Mutations in a minibinder against prefoldin beta-like protein

The target is prefoldin beta-like protein: MADQRAHMQSLTDEYQGLQTELTTLISARQKLESQQQENASVKKEFKDLDDDAKIYKLVGPVLLKQETSEAKSTVEGRLEYIEKEIKRIEESIKGIQEKSEGKKMQIMQLQNQMQPAQP

The starting minibinder is: GPTRAELVEQILDYLEEYEPLVFLVARPGNRIGIRAPGLIMPPVEVDEAFPADEDEVALEDLPKSILRAIVAFLAAYAEFKRREDEEFERRAQ

A model of the two together, with the target as the first chain:
């Protein structure tokens, strides 16, 4: 009885920790997906710039004119990074979900063992 | 409201603390956009004339409307970085 209650508490604590981690990862994924959409819009904007548009980089107390191709490469590199991070986070979410389901099943099995017989 | 010098000083303080990558896009028709590629931030648009064809433009020479937009954009950038740091610390616990 006391050993089963301590075991149940341990499993419940682990499950709660997994749920907290999952929430954090889901939130991070949503933010990266928003960044991806915003950067795709910037990439399209830079691709379609006309000859009269000018790009400047903010550097200390000045704005420095930039070549359009260099600015485009920067945006493209950031999009590639975001895509990789989303993929990495999705793999982590899948792993946490699998662990969480395993703990849920262990908790349910232990609950069945702890049910007393009715008189 | 803040003076031009105060706005420039605010910008420099943000740049020193965060070292952000920020672009200003000047388009025909007095359209100016502010962008930070790779971050979760909406672009900022300003209808204002920009000195044309200069390779380097001092912040002190910009209209206050553009300086205010840069400050507002950098304040949003700082908030994004603060929230990112909070998420990192939560994961480390």
């Amino acid at each position: 009885m006391a050993d089963q209650r301590a075991h149940m508490q341990s499993l419940t604590d682990e499950y709660q920790g997994l749920q907290t981690e999952l929430t954090t990862l889901i939130s991070a994924r949503q933010k990266l997906e928003s960044q991806q959409q915003e950067n795709a819009s910037v990439k399209k904007e830079f691709k379609d710039l006309d000859d009269d548009a000018k790009i400047y980089k903010l550097v200390g107390p000045v704005l420095l004119k930039q070549e359009t191709s260099e600015a485009k490469s920067t945006v493209e590199g950031r999009l590639e990074y975001i895509e990789k991070e989303i993929k990495r986070i999705e793999e982590s979410i899948k792993g946490i979900q699998e662990k969480s389901e395993g703990k849920k099943m262990q908790i349910m099995q232990l609950q069945n063992q702890m049910q007393p017989a009715q008189p | 409201g803040p003076t031009r010098a105060e706005l420039v000083e605010q910008i420099l303080d943000y740049l020193e603390e965060y070292e952000p990558l920020v672009f200003l896009v000047a388009r025909p028709g007095n359209r100016i956009g502010i962008r930070a590629p790779g971050l979760i931030m909406p672009p900022v648009e300003v209808d204002e004339a920009f000195p044309a064809d200069e390779d380097e433009v001092a912040l002190e020479d910009l209209p206050k409307s553009i300086l205010r937009a840069i400050v507002a954009f950098l304040a949003a950038y700082a908030e994004f970085k603060r929230r990112e740091d909070e998420e990192f610390e939560r994961r480390a616990q």

All structures and outcomes here come from computational prediction, and none has been measured in an experiment.

The first design carries Val22→Tyr, in the binder's first strand, and is predicted to bind more weakly than the start. Both residues rest against target Leu58 and make a backbone hydrogen bond with it. Since the pairing survives and a little packing is added elsewhere, the contacts do not explain the loss. The start remains the running best.

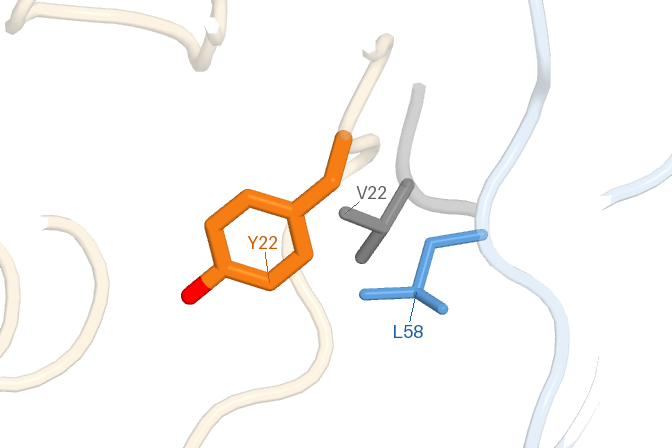
Binder Val22→Tyr beside target Leu58, with the old side chain in gray, the new one in orange and the target in blue. Only one of the repeated predictions is pictured each time, with dashes for its possible hydrogen bonds; a bond that most other predictions lack is treated as absent in the text.

Ile70→Met, in the binder's second helix, is predicted to be tolerated. Isoleucine only grazes target Leu58, whereas the longer methionine settles against it, and binder Phe88 gains a contact with target Ser27. The added packing brings no clear benefit, so isoleucine stays.

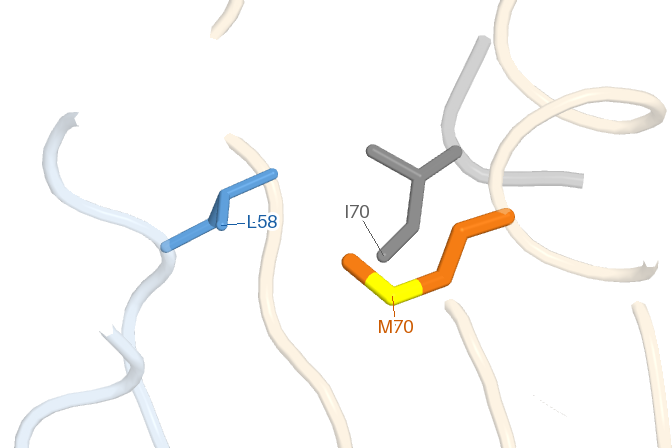
Binder Ile70→Met near target Leu58.

With Leu12→Arg, in the binder's first helix, predicted binding is about the same. Leucine covers the target loop at Gly60 and Pro61, while arginine merely brushes Pro61. Close packing from this position therefore seems dispensable, and the running best is unchanged.

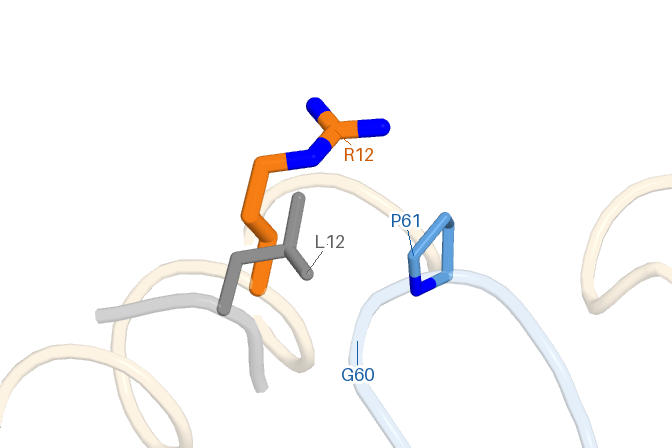
Binder Leu12→Arg with target Gly60 and Pro61.

Leu62→Ile, in a binder loop, makes little difference to predicted binding. Moving the side chain's branch nearer the backbone loosens its contact with target Leu63, while binder Leu24 picks up packing against target Tyr56. The changes may offset each other, or both may be minor. The mutation is not kept.

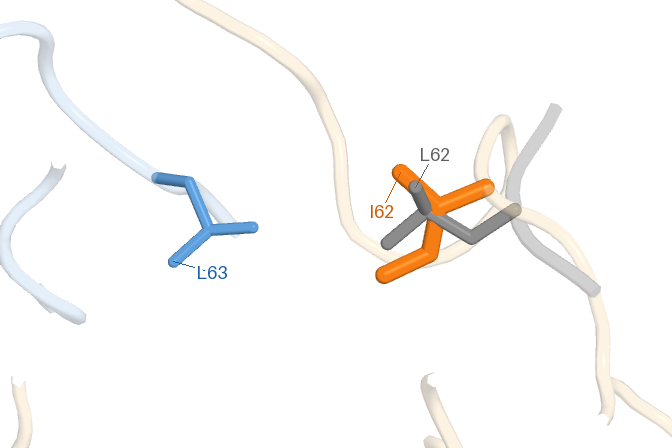
Binder Leu62→Ile next to target Leu63.

The design with Arg27→Tyr, in the binder's first strand, is predicted to bind more tightly. Arginine lies against target Glu45 and forms a salt bridge with it, whereas tyrosine lies against target Leu49 and Ala53. An aromatic ring suits these nonpolar loop residues, and covering them plausibly gains more than an ion pair that must compete with water. This design becomes the running best.

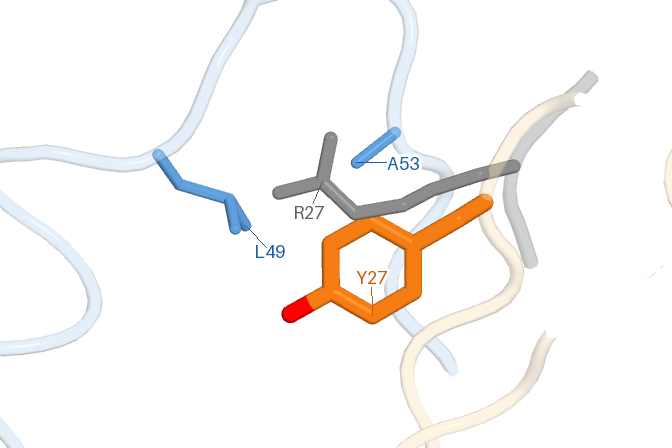
Binder Arg27→Tyr with target Leu49 and Ala53, the old binder superimposed on the new pose.

Leu24→Ile, in the same binder strand, leaves predicted binding level with the new running best. Either isomer makes the backbone hydrogen bond to target Tyr56 and meets target Leu63, which probably accounts for the tolerance. Elsewhere, binder Leu62 gains packing with target Leu63 and binder Ala52 loses it with target Lys54. Leucine is retained.

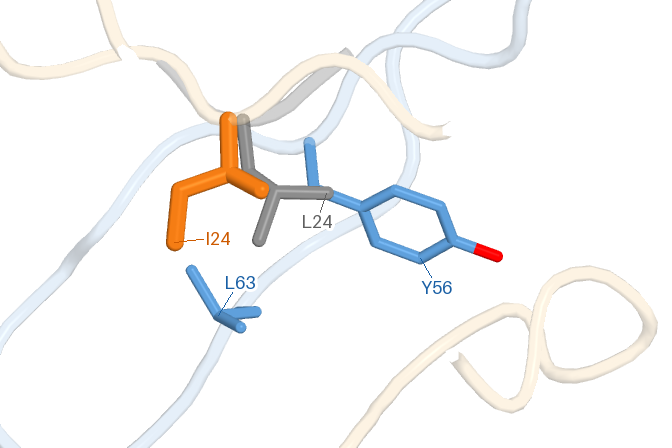
Binder Leu24→Ile beside target Tyr56 and Leu63.

Glu54→Met, in a binder loop, is predicted to be damaging. A hydrogen bond involving the backbone links this position to target Tyr56 both before and after, so the contacts offer no explanation. The mutation is dropped.

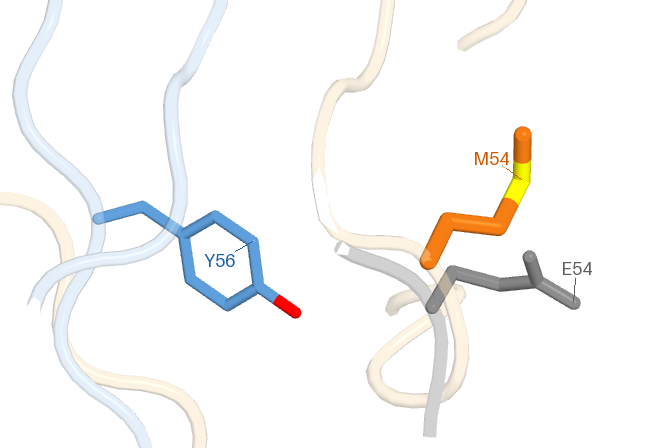
Binder Glu54→Met near target Tyr56.

At the neighboring binder position, Asp55→Leu gives weaker predicted binding. The backbone hydrogen bond with target Lys65 persists, and leucine even adds packing against that residue. One possible cost is the removal of a negative charge near the lysine, although no salt bridge is seen with aspartate. The running best keeps Asp55.

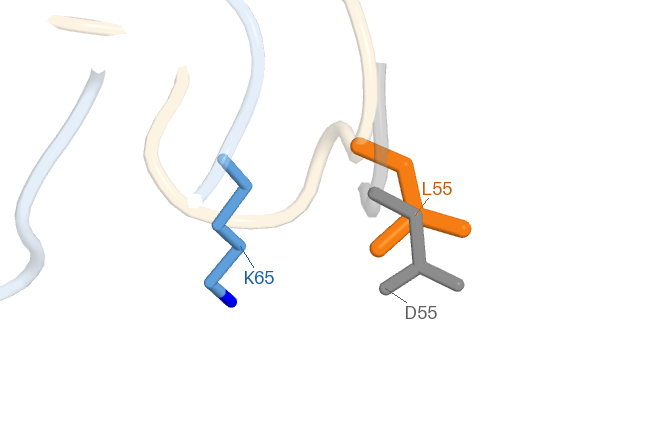
Binder Asp55→Leu with target Lys65.

The design carrying Ala58→Leu, in the binder's fourth strand, is predicted to bind more weakly. Leucine, like alanine, only skims target Pro61 and Val62. Binder Arg35 gains a contact with target Val42, but binder Leu21, Glu56 and Phe80 lose their packing with target Arg78, Val62 and Glu38, respectively. The extra bulk may shift the fit without adding useful surface, and it is not carried forward.

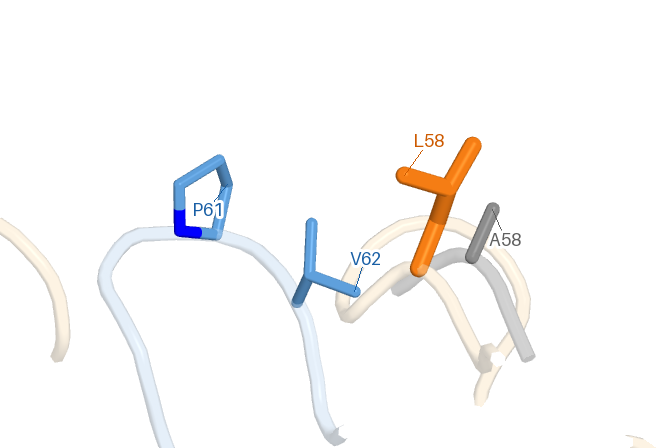
Binder Ala58→Leu beside target Pro61 and Val62.

For Glu56→Met, also in the binder's fourth strand, predicted binding is weaker. Methionine lies across target Val62 and Leu64 just as glutamate does, while binder Ala52 loses contact with target Lys54. That contact also vanishes with the tolerated Leu24→Ile, so the cause is unclear. Nonpolar neighbors evidently do not guarantee a gain from a nonpolar side chain, and glutamate stays.

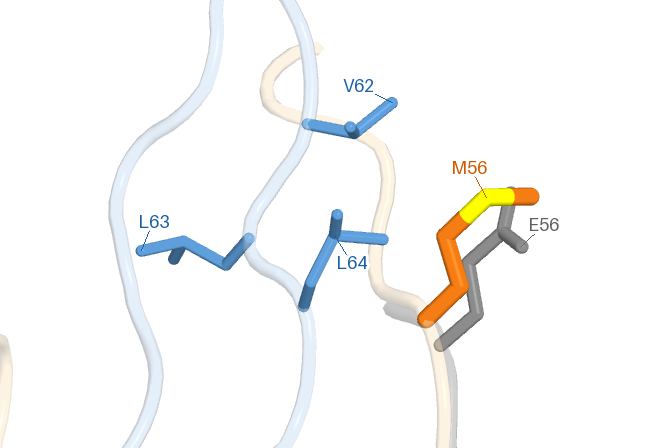
Binder Glu56→Met with target Val62, Leu63 and Leu64.

Phe88→Glu, in the binder's second helix, is predicted to be damaging. The phenyl ring rests on target Gln30, Lys31 and Ser34, but glutamate finds no lasting partner, and the hydrogen bond from binder Glu84 to target Ser34 disappears too. Even polar residues offer carbon surface to a broad ring, which probably helps hold the two helices together. Phenylalanine is kept.

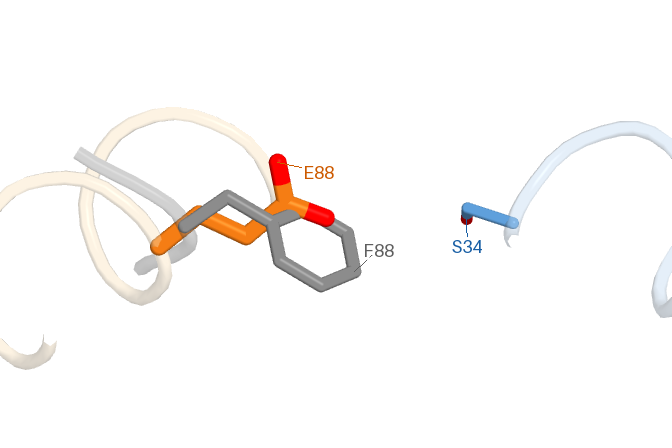
Binder Phe88→Glu near target Ser34, the old binder superimposed on the new pose.

One turn back along that binder helix, Glu84→Gln is predicted to be advantageous. Glutamate hydrogen-bonds to target Ser34 but places its negative charge close to target Glu38. Glutamine keeps the bond to the serine and also donates one to the target glutamate. A neutral amide of nearly the same shape thus appears to turn repulsion into attraction. The running best now carries Tyr27 and Gln84.

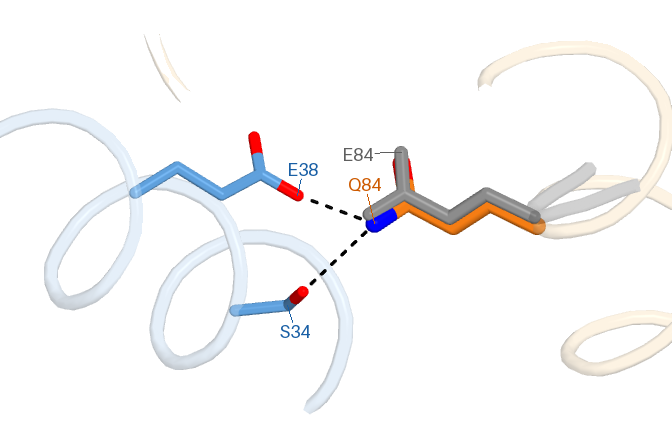
Binder Glu84→Gln with target Ser34 and Glu38.

With Leu15→Arg, in the binder's first helix, the design is predicted to bind more weakly. Leucine fits against target Leu58 and Gly60, whereas arginine keeps only a glancing contact with the glycine. Binder Leu12 also loses its packing there, though binder Phe88 gains some with target Gln30. A charged group seems poorly suited to this nonpolar patch, and the mutation is set aside.

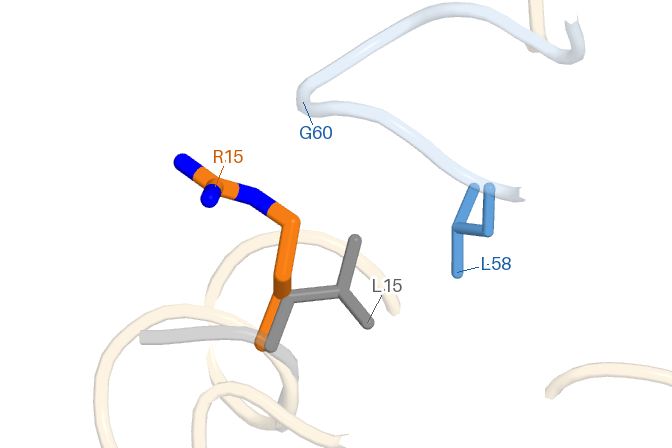
Binder Leu15→Arg beside target Leu58 and Gly60.

Pro37→Ala, in the loop after the binder's second strand, makes predicted binding far weaker. Proline nestles against Glu38, Asn39 and Val42 on the target helix, while alanine reaches only Glu38. Binder Leu21 also parts from target Thr74. The ring likely supplies both a fitted surface and a restraint on the loop's shape, and it remains in the running best.

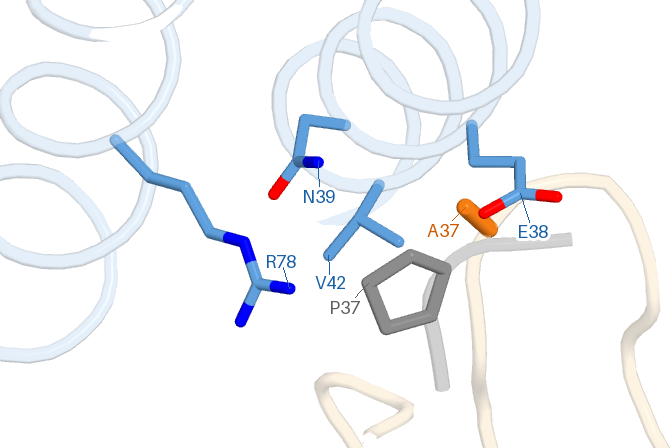
Binder Pro37→Ala with target Glu38, Asn39, Val42 and Arg78.

Arg31→Glu, in the binder's second strand, is predicted to be tolerated. Neither residue makes persistent contact with the target, which is presumably why reversing the charge matters so little. Binder Phe88 gains a contact with target Gln30, but the running best stays as it is.

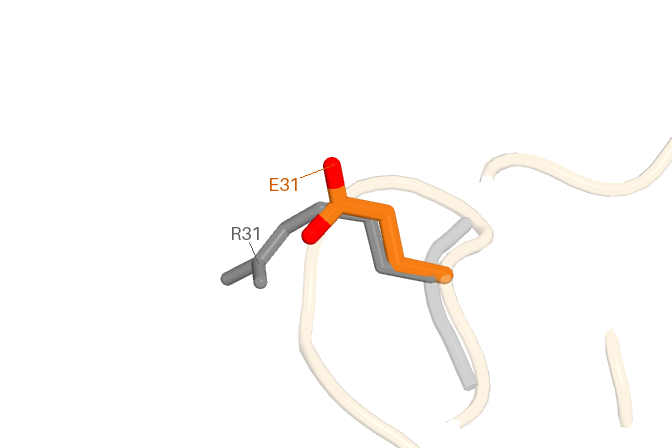
Binder Arg31→Glu, with no target residue near enough to be drawn.

Further along that binder strand, Arg35→Met gives stronger predicted binding. Arginine leans on target Glu45 and forms a salt bridge with it. Methionine gives up the bridge but keeps the packing and extends it to target Val42 and Phe46, a nonpolar surface that seems to suit its flexible, uncharged side chain. Binder Gly38 also gains a backbone hydrogen bond with target Glu38, while binder Ala52 loses contact with target Lys54. Met35 joins Tyr27 and Gln84 in the running best.

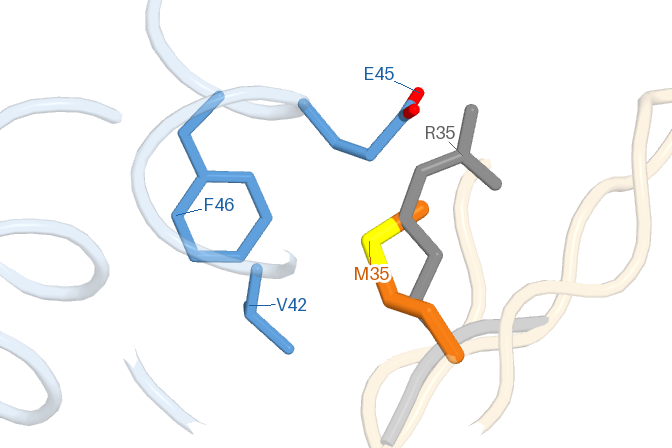
Binder Arg35→Met beside target Val42, Glu45 and Phe46.

The design with Gly38→Tyr, in the adjoining binder loop, is predicted to bind far more weakly. Tyrosine presses against target Glu38, but the backbone hydrogen bond that glycine makes with that residue is gone. Binder Met35 loses its packing with target Val42, as does binder Phe80 with target Glu38. Glycine probably permits a close approach or a backbone conformation that a bulky residue cannot match, and it is retained.

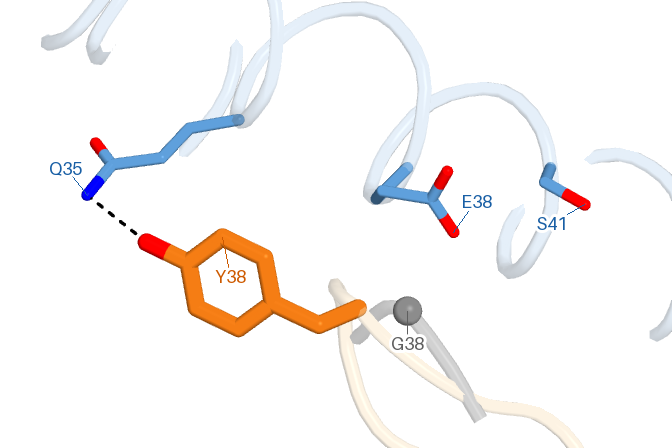
Binder Gly38→Tyr with target Gln35, Glu38 and Ser41.

Pro37→Thr, in the same binder loop, is predicted to be damaging. Threonine keeps contact with target Glu38 and Asn39 but misses Val42. Target Glu38 also loses its backbone hydrogen bond with binder Gly38 and its salt bridge with binder Lys81, and new contacts from binder Ile40 and Ala52 do not compensate. Threonine preserves more of proline's packing than alanine does, which may explain its smaller penalty, though the two are compared with different running bests. Proline stays.

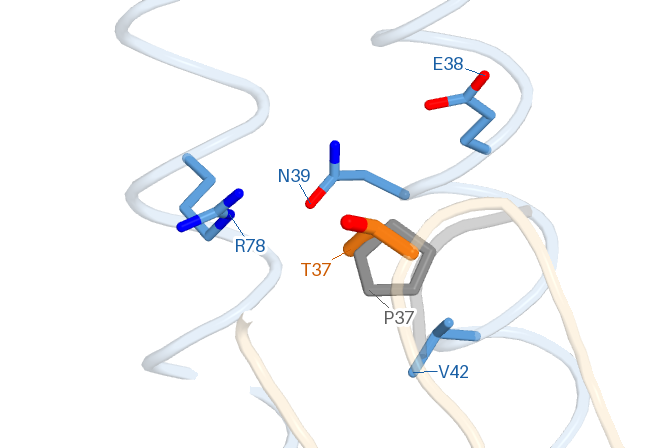
Binder Pro37→Thr with target Glu38, Asn39, Val42 and Arg78.

The best design overall combines Arg27→Tyr, Arg35→Met and Glu84→Gln, and is predicted to bind far more tightly than the start, with a confidently modelled interface. Its sequence is: GPTRAELVEQILDYLEEYEPLVFLVAYPGNRIGIMAPGLIMPPVEVDEAFPADEDEVALEDLPKSILRAIVAFLAAYAEFKRRQDEEFERRAQ

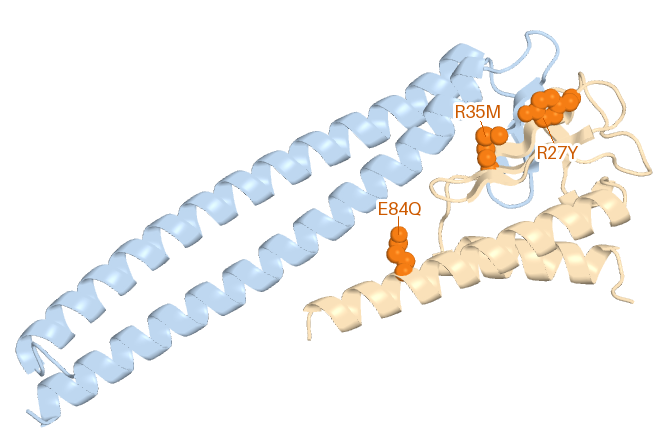
The whole final complex, with the target in pale blue, the binder in pale orange and the side chains that differ from the start as orange spheres.

The predictions favor a binder that pairs with the target's strands through its backbone and covers nearby nonpolar surface with its side chains. Binder Val22, Leu24 and Ala26 pair with target Leu58, Tyr56 and Lys54, while binder Asp55, Val57 and Leu59 pair with target Lys65, Leu63 and Pro61. Binder Phe23 spans target strand and helix residues, although no mutation tests it. Around this framework, the favored binder side chains are leucine at 15 against target Leu58 and Gly60, tyrosine at 27 against target Leu49 and Ala53, and methionine at 35 against target Val42 and Phe46. At both 27 and 35, such packing fares better than an arginine salt bridge to target Glu45.

Along the target helix, the predictions favor keeping binder Pro37 and Gly38, where substitutions cause the largest losses. They also favor a neutral hydrogen-bond donor at binder position 84, facing target Glu38, and an aromatic ring at 88, over target Gln30 and Lys31.

The binder changes to avoid are a negative charge at 84 or 88, arginine at 15, and added bulk at 22, 38 or 58. Nonpolar replacements for the acidic binder residues at 54 to 56 are also predicted to weaken binding, even though their direct contacts survive. Binder positions 12, 24, 31, 62 and 70 accept the substitutions tried, but none of those brings a predicted gain.